Substitutions in a nanobody directed at an ASCH domain-containing protein

The target was an ASCH domain-containing protein from Enterobacterales.

Target sequence: MISKEILAAKYPTAVYAAFGDSSELADELAELIASGVKTGSCGSLAGCIEENAFPVIGAYGIVENGSGVPVCVIRTTRLHLLRFSEMTDELARKEREGDLSLDYWKKEHQRFFEGEGTFTEDMEVIFEEFSLIERIQ

Starting nanobody, numbered sequentially along its chain: QLQLVESGGGLVQAGGSLRLSCTASGSTKSAGWFRQGPGKEREFVASIWTGDDSTYYVDSVKGRFTISRDNAKNTLYLQMNSLKSEDTAVYYCAAAKYGLRNAYVHWGKGTRVTVSS

In silico complex, binder last:
């Protein structure tokens, strides 16, 4: 619908990206973000260092689904540096995963970080908060 | 930091086949192929996800192209069959890895494919 040229002109600095580690999960997470209910995401500090790629407060992002289709625009509003073991119910709930419990969040993120090769209970993570700016239709 | 090196491009007759390879210096969350034809914008061709090996293709190549990967070698492949003159392009390997997200921010230098009729 919206052309890539129009989107790029409106958000010239935005990074196009998907969330998750599979196409199906990326579709699910993109829908949660585009509906405005998912407002957080967590990744390893080690991963950000390895990529030299940190979230930046105030930066725009264009969220893609698992097929690479842009679905919404978000803006980073807050960053939290903490250890995996220090994750809170409040932050975990912002990812809108499973039954929204901290236990579910820890189980799923341990699986994710083990697949990445970064997991330890002491590992540092960056929790990013963002807000929905607009849907792309 | 992540480096991608394509190979396998060349000249091929319409109806023919060609296999492109891309070797990555490390692991990725999603990888894919893009192409840029003469006077055109770069376009998505195919992608594959590391979590479940699910694949996606642009409609114009569906049924003719197959993306696959060999994780042990950090290598991505694009098998191109039934090639058409419209497939003439520079083909780029791209990888999605970017902090907390999956953005195609790592690109190879490209490999040229020319399809003659």
């Amino acid at each position: 619908m919206i052309s890539k040229e129009i989107l790029a002109a409106k958000y010239p600095t935005a990074v196009y990206a998907a969330f998750g580690d599979s196409s199906e999960l990326a579709d699910e997470l993109a829908e949660l973000i585009a509906s405005g209910v998912k407002t957080g995401s967590c990744g390893s500090l080690a991963g950000c260092i390895e990529e030299n790629a940190f979230p930046v407060i105030g930066a725009y992002g264009i969220v893609e689904n698992g097929s690479g289709v842009p679905v919404c625009v978000i803006r980073t509003t807050r960053l939290h540096l903490l250890r995996f073991s220090e994750m809170t119910d409040e932050l975990a709930r912002k990812e809108r995963e499973g039954d929204l419990s901290l236990d579910y969040w820890k189980k799923e993120h341990q699986r994710f970080f083990e697949g990445e090769g970064t997991f330890t209970e002491d590992m540092e993570v960056i929790f990013e908060e963002f807000s929905l700016i607009e849907r792309i239709q | 930091q992540l480096q991608l090196v394509e190979s396998g491009g060349g000249l091929v007759q319409a109806g023919g086949s060609l296999r492109l390879s891309c070797t990555a210096s490390g692991s990725t969350k999603s990888a894919g192929w893009f192409r840029q034809g003469p006077g055109k914008e770069r376009e998505f061709v195919a992608s594959i996800w590391t979590g479940d090996d699910s694949t996606y293709y642009v409609d114009s190549v569906k049924g003719r192209f197959t993306i696959s990967r060999d994780n042990a070698k950090n290598t991505l492949y694009l098998q191109m069959n039934s090639l058409k003159s419209e497939d003439t392009a520079v083909y780029y390997c791209a990888a999605a890895k970017y902090g907390l997200r999956n953005a195609y921010v790592h690109w190879g230098k490209g490999t040229r494919v020319t399809v003659s009729s």

All structures and changes in binding described here were computed, not measured.

The first mutant combined p.Lys97Glu and p.Leu100Asn. Binder Lys97 had formed a salt bridge with target Glu51, and Leu100 had rested against target Cys42, Gly43, Pro55 and Ile126. The variant was predicted to lose affinity, so the starting design remained the running best. No reliable complex emerged. Charge repulsion and a polar group in a largely nonpolar site were both plausible causes.

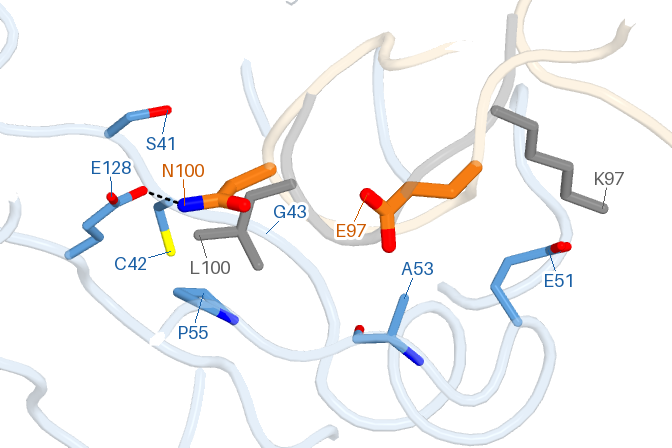
Substitutions p.Lys97Glu and p.Leu100Asn near target Cys42, Glu51 and Pro55, with old side chains gray, new ones orange and target residues blue. Each close-up shows one of several predicted models, with close polar atoms joined by dashes; the text follows the consensus of the predictions, so the two can differ.

The substitution p.Thr50Asn replaced a threonine that only grazed target Asp21. Binding was expected to increase relative to the running best, and the change was kept. Asn50 made no lasting contact, but binder Asp52 gained hydrogen bonds to the backbone of target Ser23 and Glu24, suggesting an indirect effect on the loop.

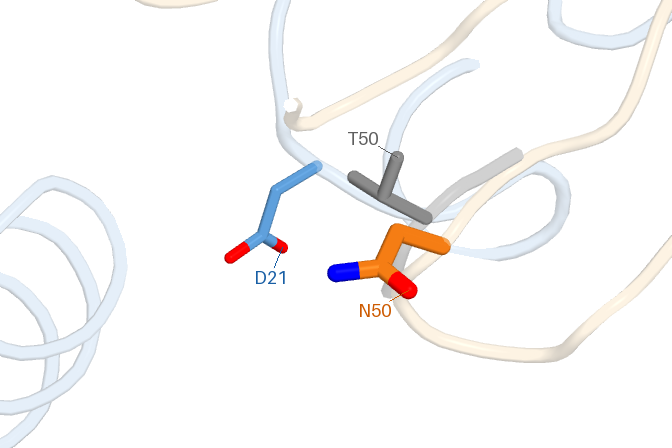
Substitution p.Thr50Asn beside target Asp21.

Next came p.Lys29Ser, p.Ser30Arg, p.Asp53Gly and p.Lys97Arg together. Binder Lys29 had lain against target Asp21 and Phe112, Lys97 by then only brushed target Glu51 and Glu116, and the other two had no stable partners. In the model this looked like a better binder than the running best, and all four were carried forward. Arg30 formed a salt bridge with target Glu64, while Arg97 formed one with target Glu50 and bonded through its backbone to Glu51. Ser29 and Gly53 made no steady contact. The new charge pairs may have helped, although this mutant could not separate them.

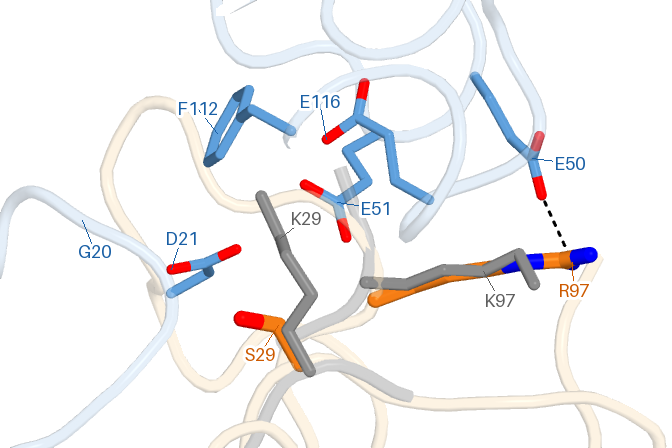
Substitutions p.Lys97Arg and p.Lys29Ser with target Asp21, Glu50, Glu51 and Phe112.

Another mutant paired p.Gly99Ser with p.Asn102Lys. The backbone of binder Gly99 had bonded to target Glu116, and Asn102 to the backbone of target Ala18 and Gly20. The pair seemed to leave predicted affinity higher and joined the running best. Ser99 hydrogen-bonded to target Glu51, while Lys102 made a backbone-to-backbone bond with target Ala18 and a salt bridge with Glu116. Either position could have supplied the gain.

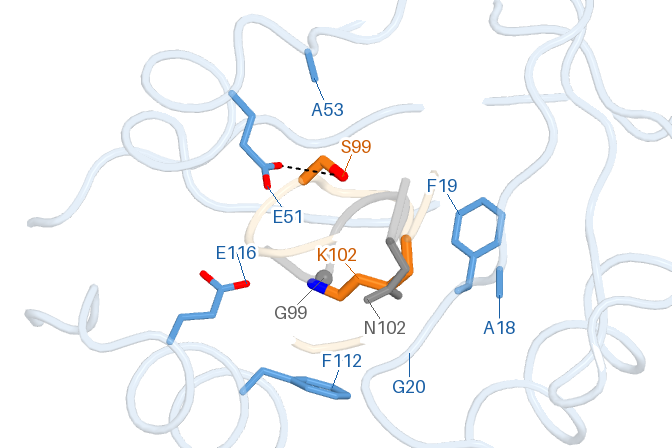
Substitutions p.Gly99Ser and p.Asn102Lys with target Ala18, Gly20, Glu51 and Glu116.

The substitution p.Tyr98Asn removed a ring that had lain across target Gly47, Glu50, Glu51 and Glu116. The variant was predicted to keep about the same affinity and was not adopted. Asn98 preserved a backbone hydrogen bond to target Glu51 and added one from its side chain, perhaps offsetting the lost packing.

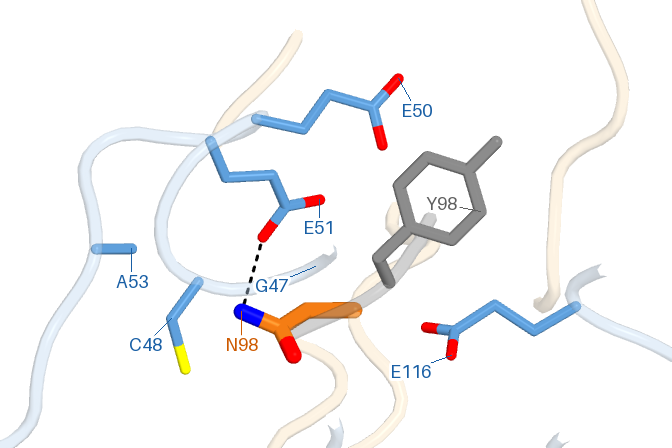
Substitution p.Tyr98Asn with target Gly47, Glu50, Glu51 and Glu116.

In p.Trp49Tyr, the original tryptophan had covered target Ala18, Asp21, Ser22, Ser23, Ala26 and Gly66, with a hydrogen bond to the Gly66 backbone. Binding was expected to fall far below that of the running best. The mutant could not be placed on the target with confidence. Tyrosine, although aromatic, probably could not reproduce the breadth of the indole or the position of its hydrogen-bond donor.

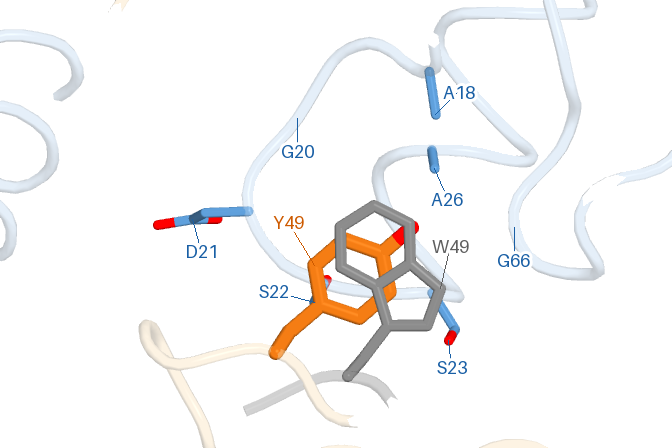
Substitution p.Trp49Tyr with target Ala18, Ser22, Ala26 and Gly66.

The substitutions p.Leu100Ile and p.Lys102Phe altered the leucine at target Cys42 and Pro55 and the lysine paired with target Glu116. As modelled, this looked like a far worse binder than the running best. Ile100 touched the same residues as leucine, while Phe102 kept the backbone bond to target Ala18, lost the salt bridge and met target Asp21. A nonpolar ring beside a carboxylate, or the branching of isoleucine, may have been costly, but the contacts did not readily explain so large a drop.

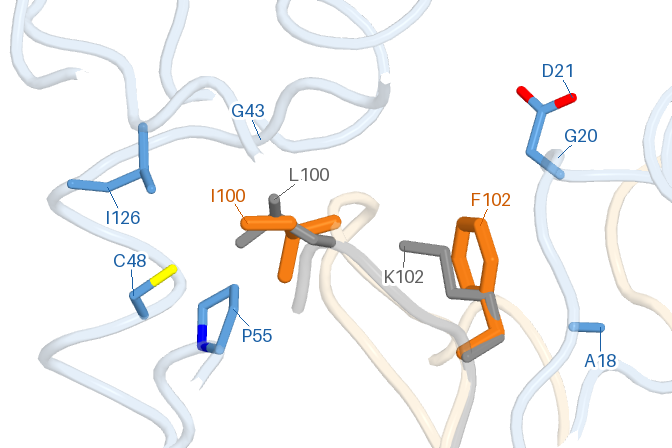
Substitutions p.Leu100Ile and p.Lys102Phe with target Ala18, Asp21, Pro55 and Ile126.

The next mutant joined p.Trp49Tyr to p.Asp52Tyr. Both original residues had contacted target Ser22 and Ser23, and the aspartate had bonded to the target backbone at Ser23 and Glu24. The pair appeared to leave computed affinity much lower. No dependable binding mode was found, and since replacing the tryptophan alone had done as much, the effect of binder Tyr52 remained unknown.

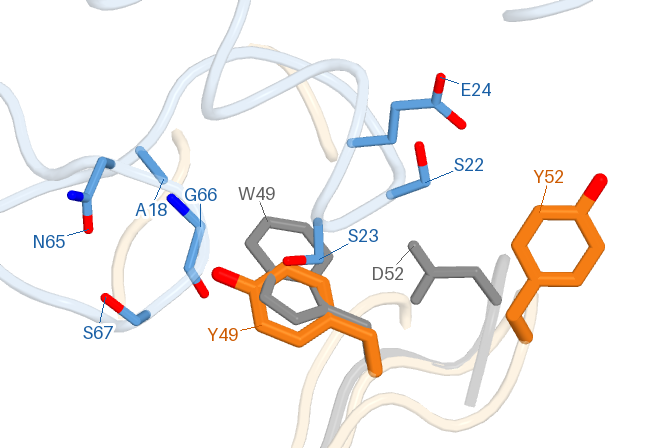
Substitutions p.Trp49Tyr and p.Asp52Tyr, overlaid on the earlier pose, with target Ser22, Ser23, Glu24 and Gly66.

With p.Asn50Thr, an asparagine lacking any regular target contact reverted to threonine. The variant was predicted to hold roughly its affinity, and Asn50 stayed. Threonine likewise found no partner. The contacts did not explain why this position had mattered earlier and now did not.

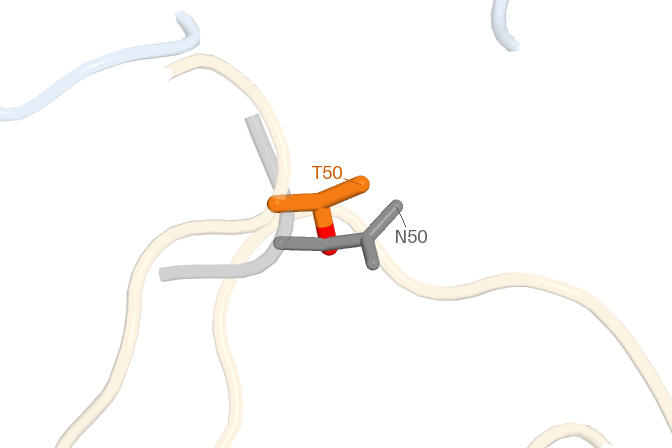
Substitution p.Asn50Thr, with no target residue near enough to draw.

The substitution p.Tyr98Ser returned to the tyrosine spanning target Gly47, Glu50, Glu51 and Glu116. Binding was expected to decrease relative to the running best. Ser98 hardly reached the target and lacked the backbone bond to its Glu51. Unlike asparagine, serine was perhaps too short to compensate for the missing ring.

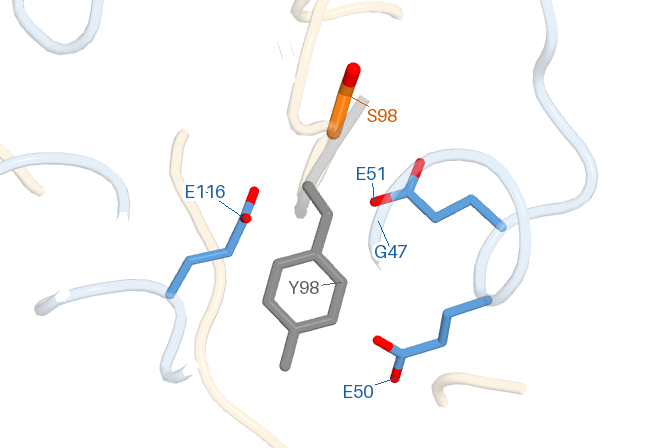
Substitution p.Tyr98Ser with target Gly47, Glu50, Glu51 and Glu116.

Then p.Tyr56Thr was combined with p.Arg97Gly. Binder Tyr56 had hydrogen-bonded to target Ser23 and leaned on Gly66 and Ser67, and Arg97 had paired with target Glu50. The variant looked, by prediction, like a much poorer binder than the running best. Neither new residue engaged firmly, and the nanobody shifted, moving its Trp49 toward target Phe112, Gly115 and Glu116. The two long side chains had probably helped fix its orientation.

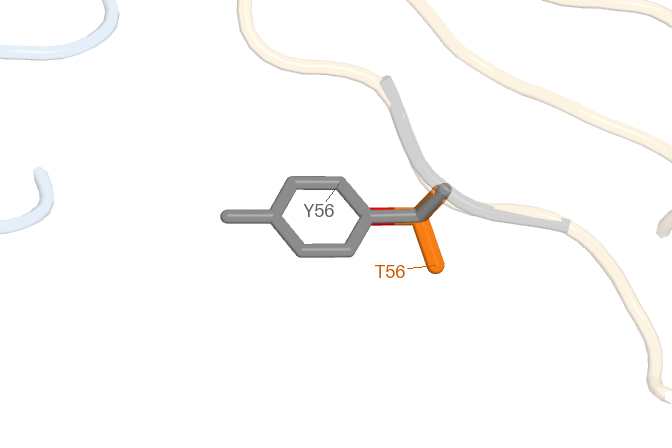
Substitution p.Tyr56Thr, with the old binder overlaid on the new pose and no target residue near enough to draw.

A further mutant carried p.Trp49Glu, p.Asp52His, p.Ser54Thr and p.Ala103Val. The first three original residues had met target Ser23, the serine only faintly, and the alanine had sat against target Ala17. Together they seemed to leave predicted affinity far lower. The complex could not be modelled reliably. Exchanging the indole for an acid near target Asp21 was one likely cause.

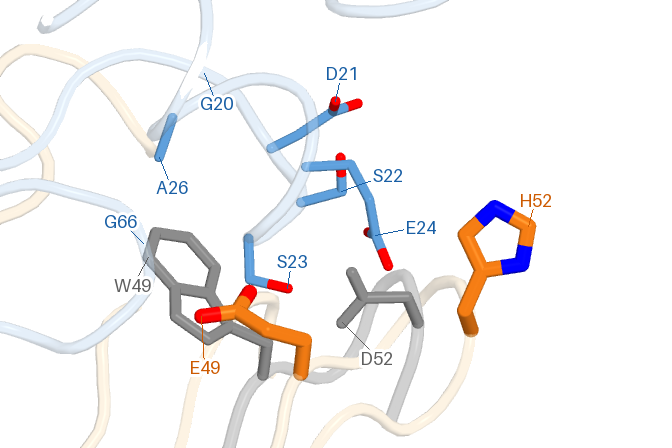
Substitutions p.Trp49Glu and p.Asp52His with target Asp21, Ser23, Glu24 and Gly66.

On its own, p.Ala103Leu enlarged the side chain facing target Ala17. The variant was predicted to lose a great deal of affinity. Leu103 still touched target Ala17 and also reached Val15, so lost contacts were no explanation. The site may have had little room beyond a methyl group.

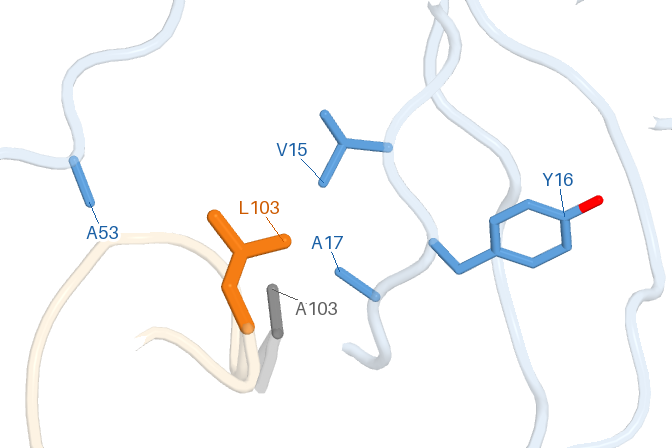
Substitution p.Ala103Leu with target Val15, Tyr16, Ala17 and Ala53.

The substitutions p.Arg30Asn, p.Arg101Val, p.Ala103Gln and p.Val105Tyr came together. Binder Arg30 had paired with target Glu64, and Arg101 with target Glu128, while also bonding to target Thr76 and lying along Ala17 and Phe19. Binder Ala103 and Val105 had touched target Ala17 and Glu51, respectively. Binding was expected to decrease sharply relative to the running best. No trustworthy arrangement resulted, possibly because the Arg101 network was lost or position 103 was crowded.

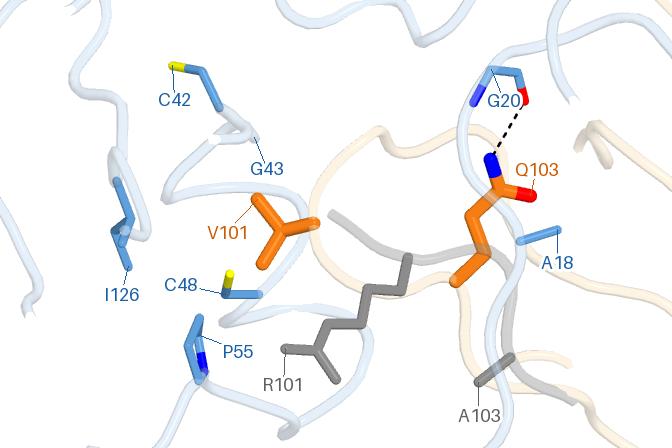
Substitutions p.Arg101Val and p.Ala103Gln with target Ala18, Gly20, Cys42 and Pro55.

The substitution p.Arg97Lys exchanged the arginine paired with target Glu50 for another cation. In the model this looked like a worse binder than the running best. Lys97 retained the backbone bond to target Glu51 but not the salt bridge, suggesting that the reach and shape of arginine mattered beyond its charge.

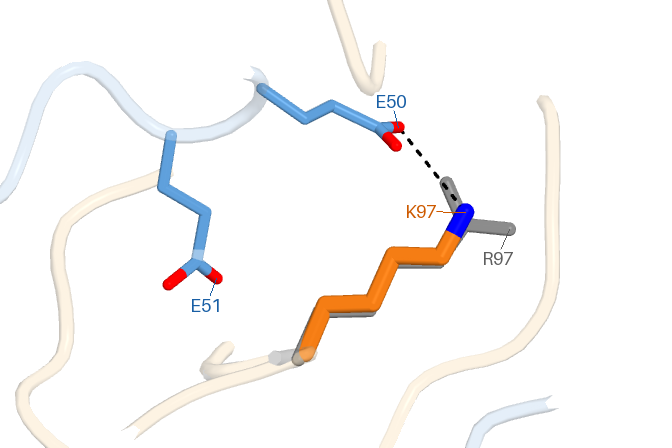
Substitution p.Arg97Lys with target Glu50 and Glu51.

In the mutant with p.Arg30Leu and p.Lys102Gln, the original residues had formed salt bridges with target Glu64 and Glu116, respectively. The pair appeared to leave computed affinity higher and became part of the running best. Leu30 had no persistent contact, and Gln102 kept the backbone bond to target Ala18 while settling against it. Binder Ser99 gained a hydrogen bond to target Glu116, and the Leu100 backbone one to target Ser41. These bonds may have outweighed the bridges, which often contribute little when exposed to water.

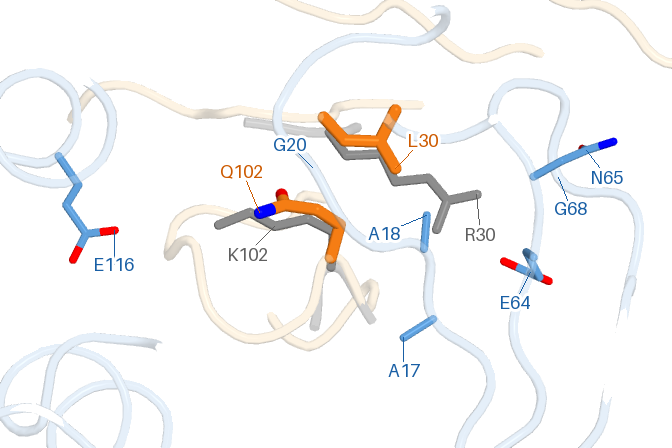
Substitutions p.Arg30Leu and p.Lys102Gln with target Ala18, Glu64 and Glu116.

Another combination comprised p.Trp49Tyr, p.Gly51Asn, p.Leu100Tyr and p.Gln102Arg. The tryptophan had covered the patch around target Ser22, and the leucine that around target Cys42. Binder Gly51 and Gln102 had made backbone bonds to target Asp21 and Ala18, respectively. The variant was predicted to lose affinity heavily. Its placement was uncertain, and Tyr49 alone could have accounted for that.

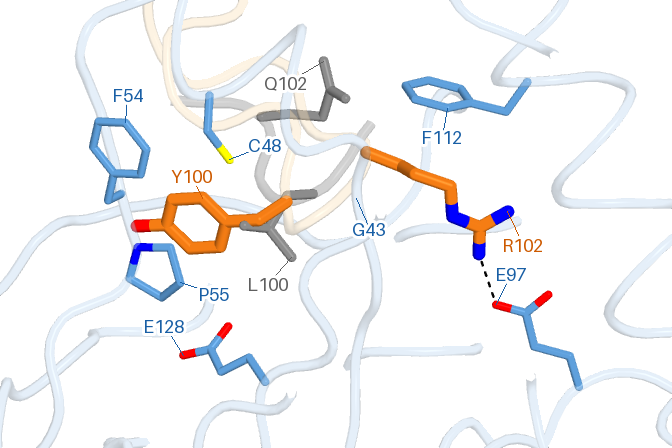
Substitutions p.Leu100Tyr and p.Gln102Arg with target Gly43, Pro55, Phe112 and Glu128.

The pair p.Trp49Leu and p.Ser54Asn replaced the same tryptophan and a serine that only skimmed target Ser23. Binding was expected to drop far below that of the running best. No convincing complex was obtained, probably because leucine offered neither the flat surface nor the hydrogen bond of the indole.

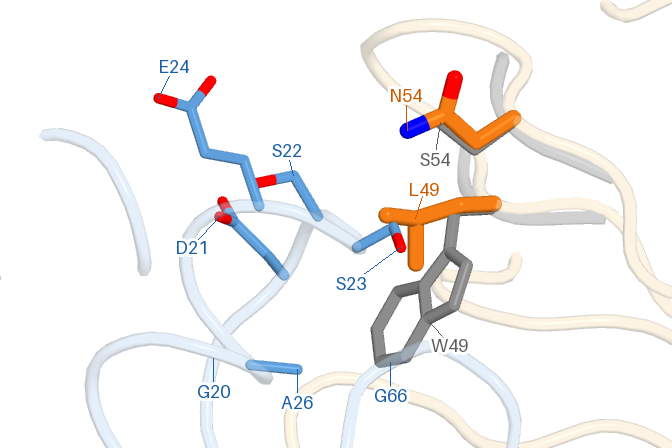
Substitutions p.Trp49Leu and p.Ser54Asn, overlaid on the earlier pose, with target Asp21, Ser23, Ala26 and Gly66.

The best design overall carried p.Lys29Ser, p.Ser30Leu, p.Thr50Asn, p.Asp53Gly, p.Lys97Arg, p.Gly99Ser and p.Asn102Gln. Its interface was modelled with confidence, and it was predicted to bind far better than the starting nanobody.

Final sequence: QLQLVESGGGLVQAGGSLRLSCTASGSTSLAGWFRQGPGKEREFVASIWNGDGSTYYVDSVKGRFTISRDNAKNTLYLQMNSLKSEDTAVYYCAAARYSLRQAYVHWGKGTRVTVSS

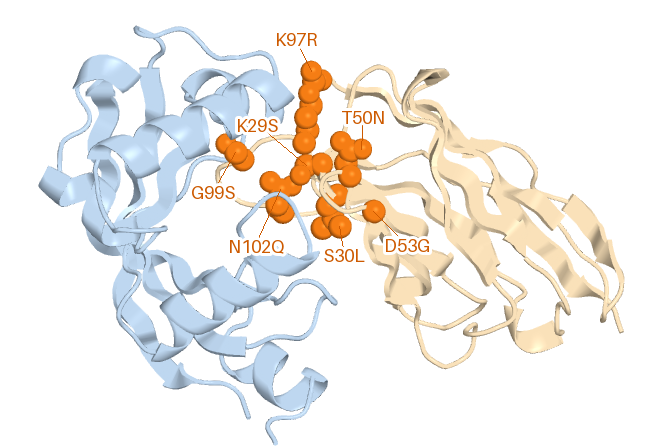
The final complex, with the target pale blue, the binder pale orange and side chains that differ from the start as orange spheres.

The predictions favored a binder that held this target in two regions. One used tryptophan at binder position 49, supported by Gly51, Asp52 and Tyr56, against the target stretch from Asp21 to Ala26 and the loop at Gly66. The other used arginine at 97 to reach target Glu50, tyrosine or asparagine at 98 against target Glu51, leucine at 100 near target Cys42 and Pro55, and arginine at 101 for target Glu128. Neutral polar residues suited binder positions 99 and 102, and alanine suited 103. Among these, only positions 49, 97, 98 and 103 were tested singly, so the other preferences were less certain.

The predictions disfavored replacing binder Trp49, shortening Arg97, placing serine at 98 or adding bulk at 103, and every mutant that altered Leu100 also ranked lower. They did not consistently reward extra salt bridges or extra contacts, and even conservative exchanges could be costly where side-chain shape appeared to matter.